# Designing a nanobody against ribosomal protein L17

The target is L17, a protein of the large (50S) ribosomal subunit, here from Coriobacteriales. The site spans helical surface, neighbouring strands and a short loop, and mixes hydrophobic, basic and acidic side chains.

Target sequence: MRHQKKRGMKLGTDASHTKAMKKSLVAALLANDRIKTTLPRAKAIRGNVDRVITWAKKGDLHSRRLAIAAVGDKEIVREVFEKAEQGMWADRNGGYTRIMKLGPRKGDNAEIAIIELVNEPVKKAAAPTKVEPVAEKAEDAE

The binder is a 113-residue nanobody, with binding loops CDR1, CDR2 and CDR3 on a supporting framework.

Starting sequence: DVQLQASGGGSVQAGGSLRLSCVASQNPSGYDFGGWYRQVPGSQRERVALIIFDIEMTAGSVEGRFTISRDNAKNSIYLQMNNLKPEDSAVYYCRAHEGTTYWGQGTQVTVSS

Folding the sequences together gives this model.
Amino acid sequence: MRHQKKRGMKLGTDASHTKAMKKSLVAALLANDRIKTTLPRAKAIRGNVDRVITWAKKGDLHSRRLAIAAVGDKEIVREVFEKAEQGMWADRNGGYTRIMKLGPRKGDNAEIAIIELVNEPVKKAAAPTKVEPVAEKAEDAE
Amino acid sequence: DVQLQASGGGSVQAGGSLRLSCVASQNPSGYDFGGWYRQVPGSQRERVALIIFDIEMTAGSVEGRFTISRDNAKNSIYLQMNNLKPEDSAVYYCRAHEGTTYWGQGTQVTVSS
């Protein structure tokens, strides 16, 4: 069977439309901390969200400009950068989102999920900490 | 250039209802990423309701009282606000996102007890 693709009529529009939709989902998640969508859409944006938060943890002007381009909203980016400065994700290296599956929706059986930002610090009260990296990093900074 | 125009605000007594409307000058992806936010002076803007594709969400503080809806033929989203409380007094903004964020100019809602 031959594929009946709309390639010739929508080739550039389809790619731009997909990129714009992922950008809008990222903005929605960052603006609302938590959104409900289909599972494939939630999974598709995890990497993009992680990248924005990684830029927020760097906190410099170049990272801010990259984040604004990725999100399309200066106010959302400002808020994310403020949260990172306050240490919200300081204990993490990636994994800034959590997905909770809600199961198939009635009607079309679409797999629905909640994707949310992890916004609590990692609490590790029992494990001895390796504070030696602080000393090494302080000497590197010098 | 997309412009959002919010309307339907006003003064109402507690327990009353209002319906806000937001019309877009151009269709921002059929309002697949639309919403209503509100702001009281001196506070951060608070989300009230969202539409993300075919899924609608409302904030817990207005659950059961406010309903977001969409009419794609009119390039519009709506916020039906029932059982209004003085705490709901704010400037309400509609929002859409397509490549970038678009905000309406806001409409004042004032609920007197």
């Amino acid at each position: 069977m031959r594929h009946q693709k709309k390639r010739g009529m929508k080739l550039g529009t389809d790619a731009s439309h997909t990129k714009a939709m992922k950008k809008s989902l990222v903005a929605a998640l960052l603006a609302n901390d938590r959104i409900k969508t289909t599972l494939p859409r939630a999974k598709a944006i995890r990497g993009n969200v992680d990248r924005v938060i990684t830029w927020a943890k760097k906190g410099d002007l170049h990272s801010r400009r990259l984040a604004i381009a990725a999100v399309g909203d200066k106010e959302i980016v400002r808020e994310v950068f403020e949260k990172a400065e306050q240490g919200m994700w300081a204990d993490r290296n990636g994994g800034y989102t959590r997905i909770m599956k809600l199961g198939p929706r009635k009607g079309d059986n679409a797999e629905i999920a909640i994707i949310e930002l992890v916004n609590e610090p990692v609490k590790k009260a029992a494990a001895p900490t390796k504070v030696e990296p602080v000393a090494e990093k302080a000497e590197d900074a010098e | 250039d997309v412009q959002l125009q919010a309307s339907g605000g006003g003064s109402v007594q507690a327990g009353g209802s209002l319906r806000l409307s937001c019309v877009a000058s151009q269709n921002p992806s059929g309002y697949d990423f639309g919403g209503w936010y509100r702001q009281v002076p001196g506070s951060q803007r608070e989300r009230v309701a969202l539409i993300i594709f075919d899924i609608e969400m409302t904030a817990g503080s207005v659950e059961g009282r406010f309903t977001i809806s969409r009419d794609n033929a009119k390039n519009s989203i709506y916020l039906q606000m029932n059982n209004l409380k003085p705490e709901d007094s704010a400037v309400y903004y509609c929002r859409a996102h397509e490549g970038t964020t678009y905000w309406g100019q806001g409409t004042q809602v004032t609920v007197s007890s």

Numbering runs sequentially along each chain and follows no antibody scheme. All structures and binding outcomes here are computational estimates, and none has been measured. Each candidate is built from and compared with the current lead, the best design so far. Substitutions are always in the binder, and the residues they contact belong to the target.

## Candidate 1

Methionine 57 in CDR2 packs on the target's Ile35 and Lys36, while threonine 100 in CDR3 hydrogen-bonds to the Gly72 backbone. What follows from changing methionine 57 to aspartate and threonine 100 to arginine?

Prediction: The modelled interaction gets stronger, and this becomes the current lead. Asp57 forms salt bridges with Arg34 and Lys36, whereas Arg100 only grazes Gly72. Matching an acid to two basic neighbours probably supplies the gain, though the substitutions are not tested separately.

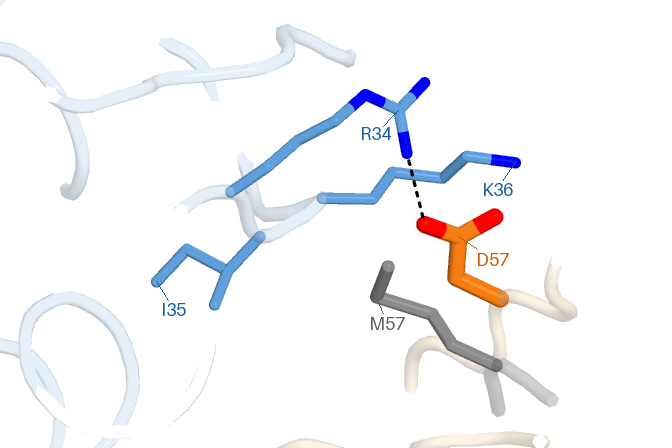
Methionine 57 to aspartate near Arg34, Ile35 and Lys36, with the old side chain gray, the new one orange and target residues blue. The close-ups each come from a single predicted structure, whose polar contacts are dashed; the text counts only contacts that most of the models share.

## Candidate 2

Isoleucine 55 in CDR2 rests on Lys36 and Thr37, and aspartate 57 pairs with Arg34 and Lys36. How do isoleucine 55 to methionine and aspartate 57 to asparagine fare?

Prediction: The candidate ranks worse and is dropped. Met55 additionally reaches Thr38 and Ile112, but neutral Asn57 trades both salt bridges for a hydrogen bond to the Lys36 backbone. The extra packing apparently cannot replace the charge pairing.

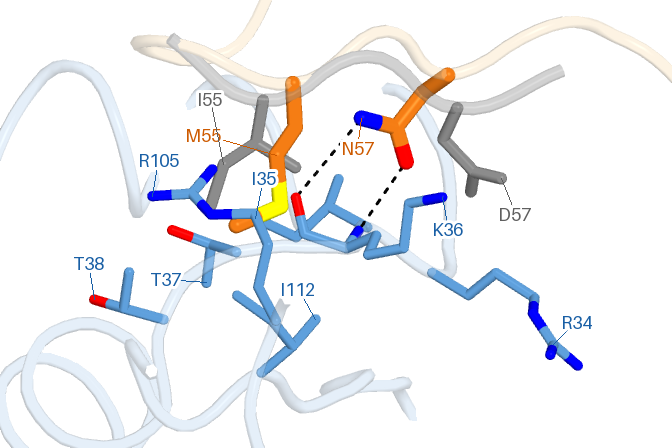
Isoleucine 55 to methionine and aspartate 57 to asparagine, near Arg34, Lys36, Thr38 and Ile112.

## Candidate 3

Aspartate 57 bridges Arg34 and Lys36, and glycine 99 in CDR3 brushes Lys23 and Gly72. What about aspartate 57 to arginine with glycine 99 to leucine?

Prediction: The pair is predicted to be very harmful and is discarded. No reliable binding arrangement emerges. Arginine would face two positive charges, and leucine may restrict a flexible loop.

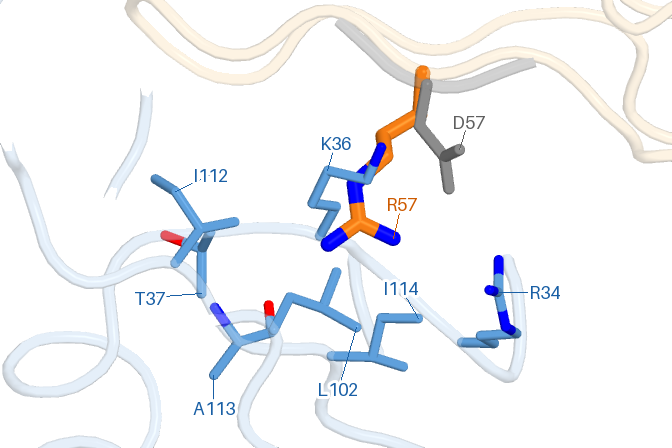
Aspartate 57 to arginine, overlaid on the lead's pose near Arg34, Lys36 and Thr37.

## Candidate 4

Isoleucine 55 contacts Lys36 and Thr37, and histidine 97 in CDR3 lies against Ser24 and Ala27. What happens with isoleucine 55 to glutamine and histidine 97 to leucine?

Prediction: The ranking is about the same, so the lead stays. Gln55 keeps the packing, reaches Ile112 and hydrogen-bonds to Arg105, while Leu97 makes only faint contact. A gain may offset a loss, or both positions may be tolerant.

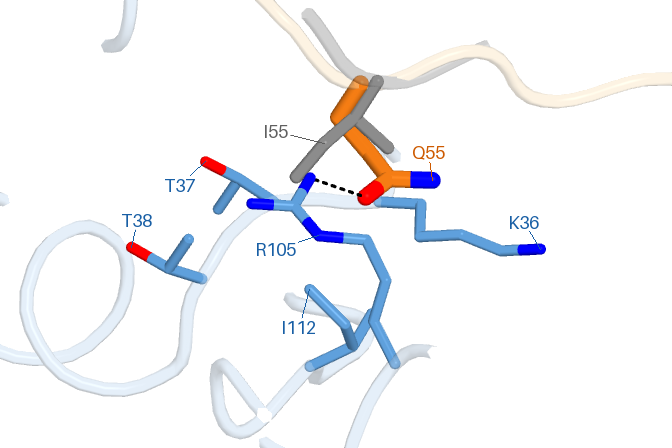
Isoleucine 55 to glutamine beside Lys36, Thr37, Arg105 and Ile112.

## Candidate 5

Phenylalanine 53 in CDR2 covers Met21, Leu25 and Arg41, while isoleucine 55 meets Lys36 and Thr37. How does the design respond to phenylalanine 53 to histidine and isoleucine 55 to proline?

Prediction: It underperforms badly in silico and is set aside, with no dependable pose. Histidine is a more polar partner for Met21 and Leu25, and proline may distort CDR2.

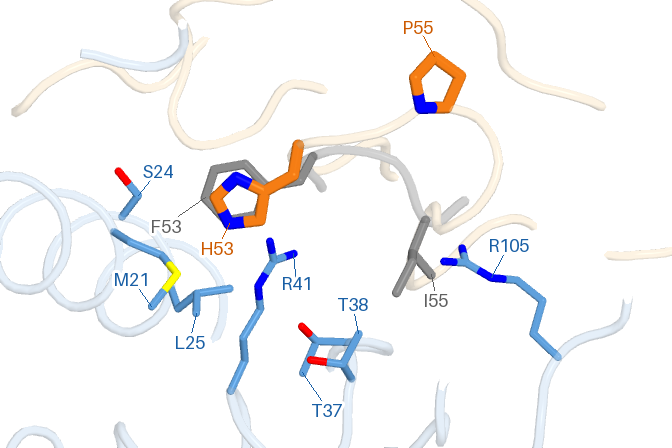
Phenylalanine 53 to histidine and isoleucine 55 to proline, overlaid on the lead's pose near Met21, Leu25, Thr37 and Arg41.

## Candidate 6

Isoleucine 52 in CDR2 packs on Ile35, and arginine 95 in CDR3 skims Ala31, Asn32, Asp73 and Ile76. What do isoleucine 52 to arginine and arginine 95 to phenylalanine do?

Prediction: They are predicted to diminish binding sharply and are not kept. The binder cannot be placed with confidence. A long, charged side chain plausibly fits poorly against Ile35, though losing the positive charge near Asp73 could also matter.

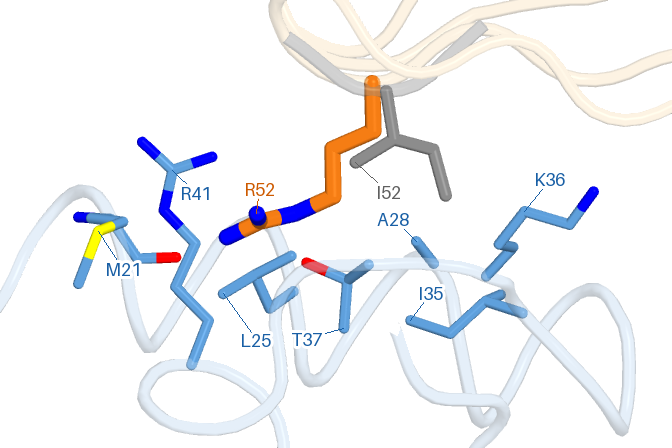
Isoleucine 52 to arginine, overlaid on the lead's pose among Leu25, Ala28, Ile35 and Arg41.

## Candidate 7

Tyrosine 31 in CDR1 has no steady target contact, and histidine 97 touches Ser24 and Ala27. What is the effect of tyrosine 31 to isoleucine and histidine 97 to leucine?

Prediction: The pair is predicted to be harmless but no improvement, so the lead is unchanged. Ile31 likewise makes no lasting contact, and Leu97 packs where histidine did. As in candidate 4, the histidine ring seems dispensable.

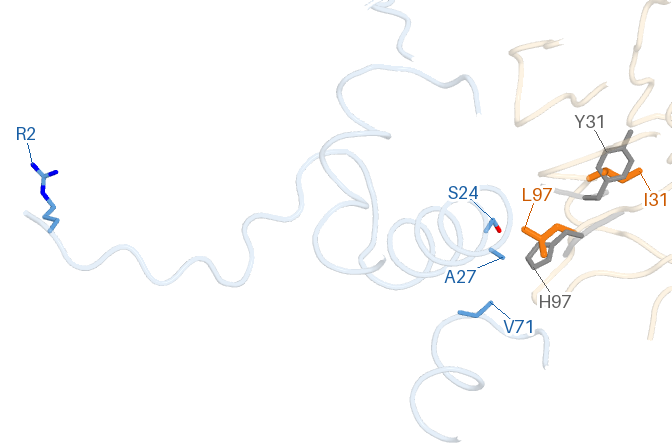
Tyrosine 31 to isoleucine and histidine 97 to leucine, with Arg2, Ser24, Ala27 and Val71.

## Candidate 8

Neither glycine 30 in CDR1 nor glutamate 98 in CDR3 consistently touches the target. How do glycine 30 to arginine and glutamate 98 to valine compare with the lead?

Prediction: The modelled interaction is essentially unchanged, and the lead stays, although the binder's His97 gains a hydrogen bond to Asp73. Neither new residue engages the target, which probably explains why the shift in charge matters so little.

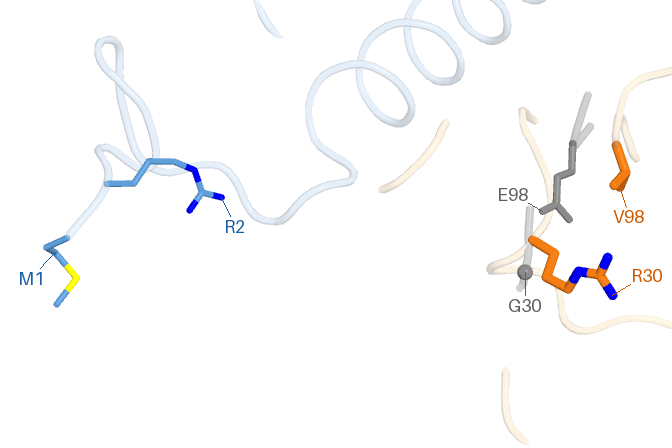
Glycine 30 to arginine and glutamate 98 to valine, with the target's Met1 and Arg2.

## Candidate 9

Phenylalanine 53 packs on Met21, Leu25 and Arg41, and aspartate 54 forms a salt bridge with Arg105 while lying near Asp108. What comes of phenylalanine 53 to tyrosine and aspartate 54 to proline?

Prediction: The modelled interaction gets weaker, and the candidate is dropped. Tyr53 only brushes Arg41, and Pro54 barely reaches Arg105. The lost hydrophobic packing and salt bridge probably outweigh the new contacts made elsewhere.

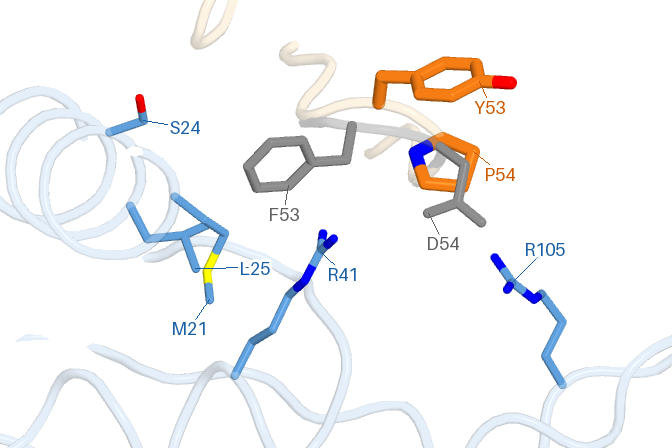
Phenylalanine 53 to tyrosine and aspartate 54 to proline, near Met21, Leu25, Arg41 and Arg105.

## Candidate 10

Leucine 50 in CDR2 sits against Asn32, and isoleucine 55 against Lys36 and Thr37. What results from leucine 50 to isoleucine and isoleucine 55 to proline?

Prediction: The candidate ranks far worse and is discarded. Ile50 still meets Asn32, but the pose shifts and Pro55 has no steady contact. The binder's Phe53 also leaves Met21, and its Asp57 leaves Lys36. Together with candidate 5, this suggests that proline at 55 disrupts the loop.

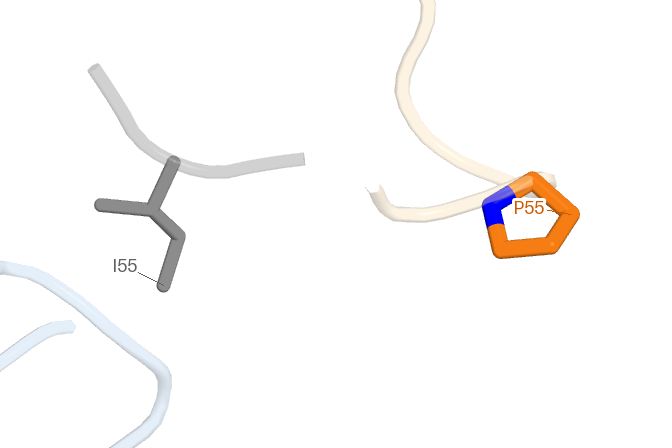
Isoleucine 55 to proline, with the old binder overlaid on the new pose.

## Candidate 11

Histidine 97 packs on Ser24 and Ala27, and threonine 101 in CDR3 hydrogen-bonds to Asp73. How do histidine 97 to tyrosine and threonine 101 to serine perform?

Prediction: This candidate outperforms the current lead in silico and replaces it. Tyr97 keeps the packing and hydrogen-bonds to the Val71 backbone. Ser101 holds Asp73 through both side chain and backbone, and the binder's framework Trp103 gains a hydrogen bond to Glu75. This richer network likely helps, although neither substitution can be credited alone.

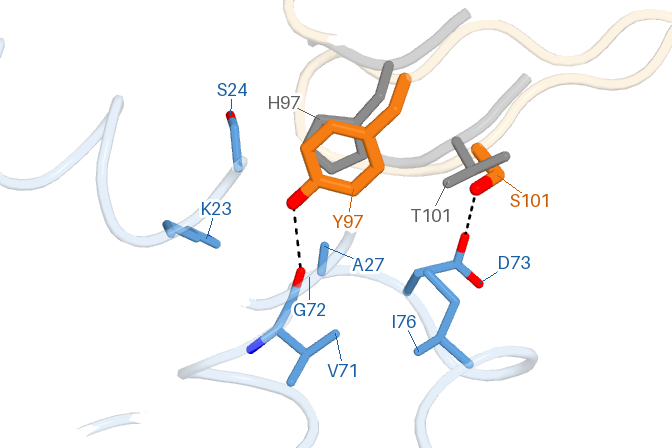
Histidine 97 to tyrosine and threonine 101 to serine, near Ser24, Ala27, Val71 and Asp73.

## Candidate 12

Aspartate 57 pairs with Arg34 and Lys36, while tyrosine 97 spans Ser24, Ala27 and the Val71 backbone. What follows from aspartate 57 to leucine and tyrosine 97 to asparagine?

Prediction: The modelled interaction gets much weaker, leaving no trustworthy pose, and the lead stays. Leucine cannot form salt bridges, and asparagine is probably too short to stand in for tyrosine.

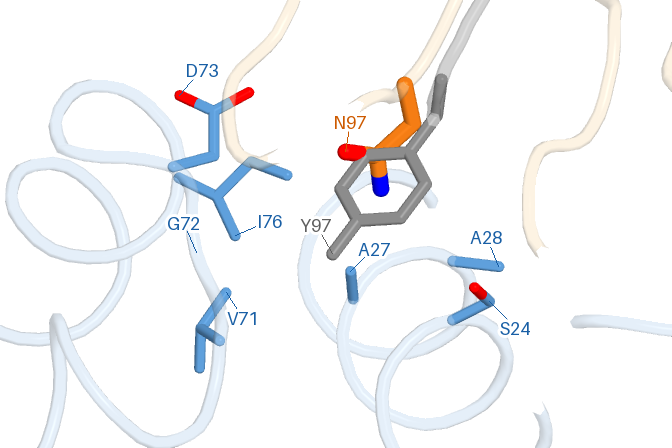
Tyrosine 97 to asparagine, overlaid on the lead's pose near Ser24, Ala27 and Val71.

## Candidate 13

Aspartate 57 engages Arg34 and Lys36, and arginine 100 lightly touches Gly72 and Asp73. What about aspartate 57 to tyrosine with arginine 100 to leucine?

Prediction: The pair is predicted to be very harmful and is dropped. In a shifted pose, Tyr57 packs on Asn32 and Ile35 and hydrogen-bonds to the Lys36 backbone, while Leu100 rests on Gly72. The binder's framework Tyr37 loses its hydrogen bond to Asn32. The new contacts seem a poor exchange for the salt bridges.

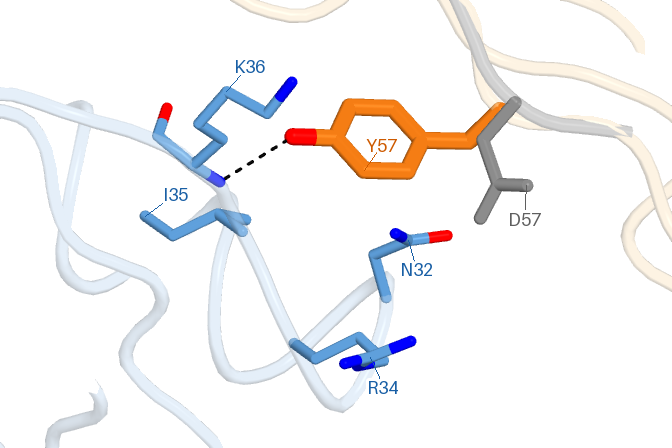
Aspartate 57 to tyrosine near Asn32, Arg34, Ile35 and Lys36, with the old binder overlaid on the new pose.

## Candidate 14

Aspartate 57 bridges Arg34 and Lys36, and serine 101 hydrogen-bonds to Asp73. How do aspartate 57 to tyrosine and serine 101 to arginine fare?

Prediction: The candidate ranks far worse, with no convincing pose, and is not kept. Arginine might suit the acidic surroundings of 101, but any benefit is apparently swamped by its bulk or by the loss of Asp57.

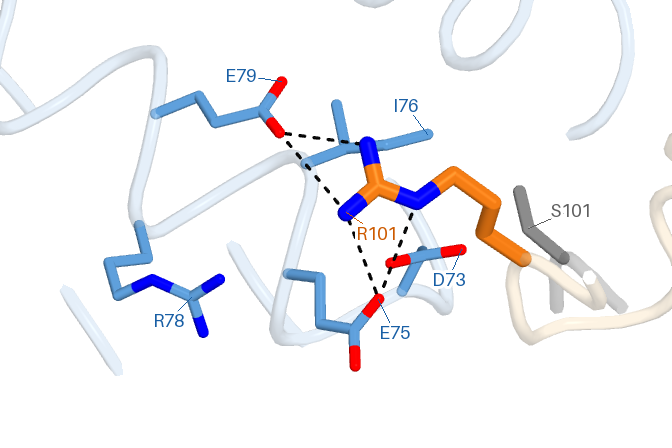
Serine 101 to arginine near Asp73, Glu75, Arg78 and Glu79.

## Candidate 15

Arginine 100 grazes Gly72 and Asp73, and serine 101 bonds to Asp73. What happens with arginine 100 to leucine and serine 101 to aspartate?

Prediction: They are predicted to diminish binding greatly, and the lead stays. No arrangement is reliably modelled. Removing a positive charge and adding a negative one beside Asp73 and Glu75 probably creates repulsion.

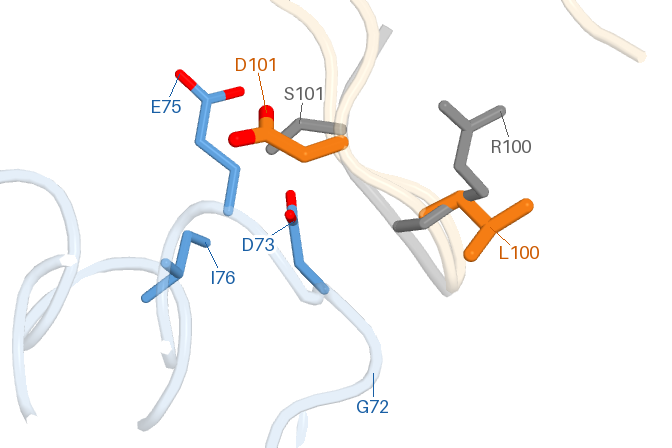
Arginine 100 to leucine and serine 101 to aspartate, overlaid on the lead's pose near Gly72, Asp73 and Glu75.

## Candidate 16

Phenylalanine 33 in CDR1 packs on Ala27 and Ala28, and isoleucine 55 on Lys36 and Thr37. What do phenylalanine 33 to tryptophan and isoleucine 55 to aspartate do?

Prediction: The candidate ranks about level with the lead and is not adopted. Trp33 extends the packing to Ser24 and Ala31 and hydrogen-bonds to the Ser24 backbone. Asp55 pairs with Arg105, but the binder's Asp54 loses that partner and its Asp57 loses the bridge to Lys36. Gains and losses may cancel.

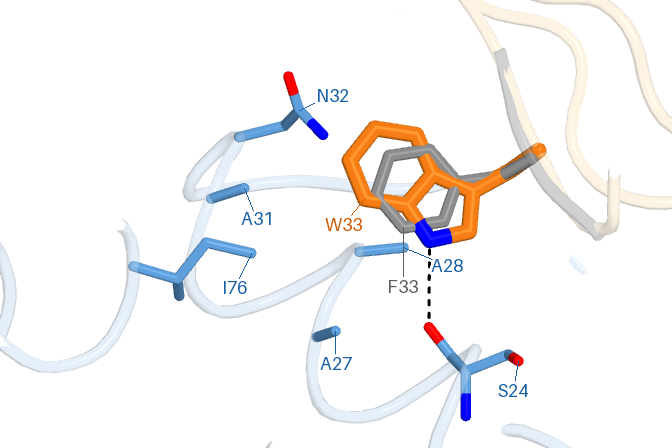
Phenylalanine 33 to tryptophan against Ser24, Ala27, Ala28 and Ala31.

## Candidate 17

Phenylalanine 33 rests on Ala27 and Ala28, and isoleucine 52 on Ile35. What is the effect of phenylalanine 33 to tryptophan and isoleucine 52 to valine?

Prediction: The pair is predicted to boost binding and becomes the current lead. Trp33 makes the same broad contacts as in candidate 16, and Val52 still packs on Ile35. The small alanines plausibly leave room for the larger ring, now without the disturbance from Asp55, though valine may also contribute.

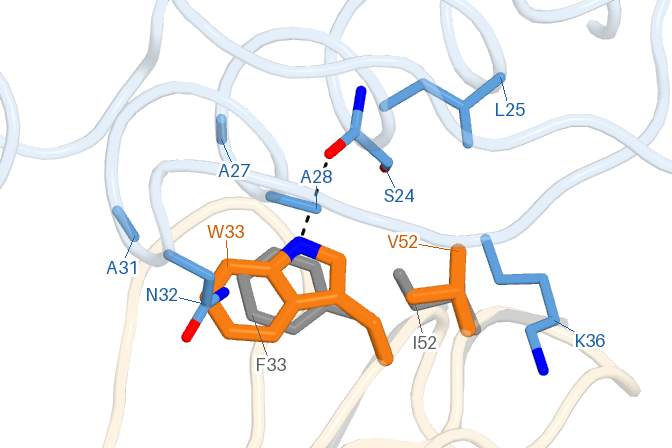
Phenylalanine 33 to tryptophan and isoleucine 52 to valine, near Ser24, Leu25, Ala27, Ala28 and Ala31.

## The resulting design

Candidate 17 is the best overall. It ranks far better than the starting design, with a confidently modelled interface, and carries Trp33, Val52, Asp57, Tyr97, Arg100 and Ser101.

Final sequence: DVQLQASGGGSVQAGGSLRLSCVASQNPSGYDWGGWYRQVPGSQRERVALIVFDIEDTAGSVEGRFTISRDNAKNSIYLQMNNLKPEDSAVYYCRAYEGRSYWGQGTQVTVSS

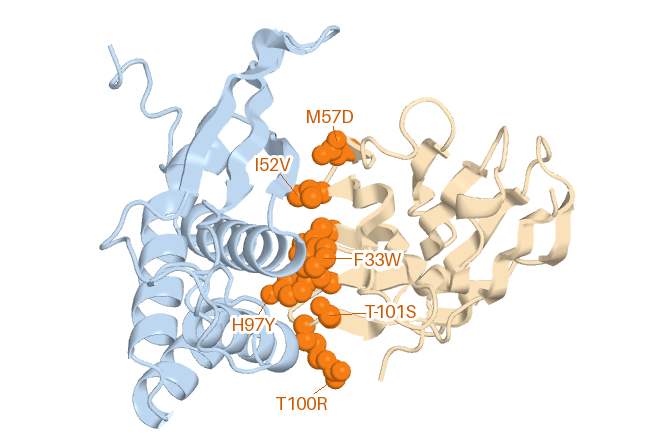
The final complex, with the target pale blue, the binder pale orange and side chains that differ from the start as orange spheres.

## What this target wants

Because substitutions come in pairs, preferences at single positions are inferences. The predictions most consistently favor an acid at binder position 57, facing the target's Arg34 and Lys36. Every candidate that replaces this aspartate ranks worse.

They also favor aromatic side chains against the helical surface: tryptophan at 33 over Ser24 and the alanines, phenylalanine at 53 on Met21 and Leu25, and tyrosine at 97 reaching the Val71 backbone. A compact hydrophobic residue suits 52, against Ile35, and a small hydroxyl side chain suits 101, beside Asp73. The binder's Tyr37 and Leu50 support the interface at the target's Asn32, as its Trp103 does at Glu75.

Binder positions 30, 31 and 98 appear tolerant, and 55 seems to accept some polar residues. The predictions argue against proline at 54 or 55, arginine at 52 or 57, and making positions 100 and 101 more negative beside the target's acidic patch.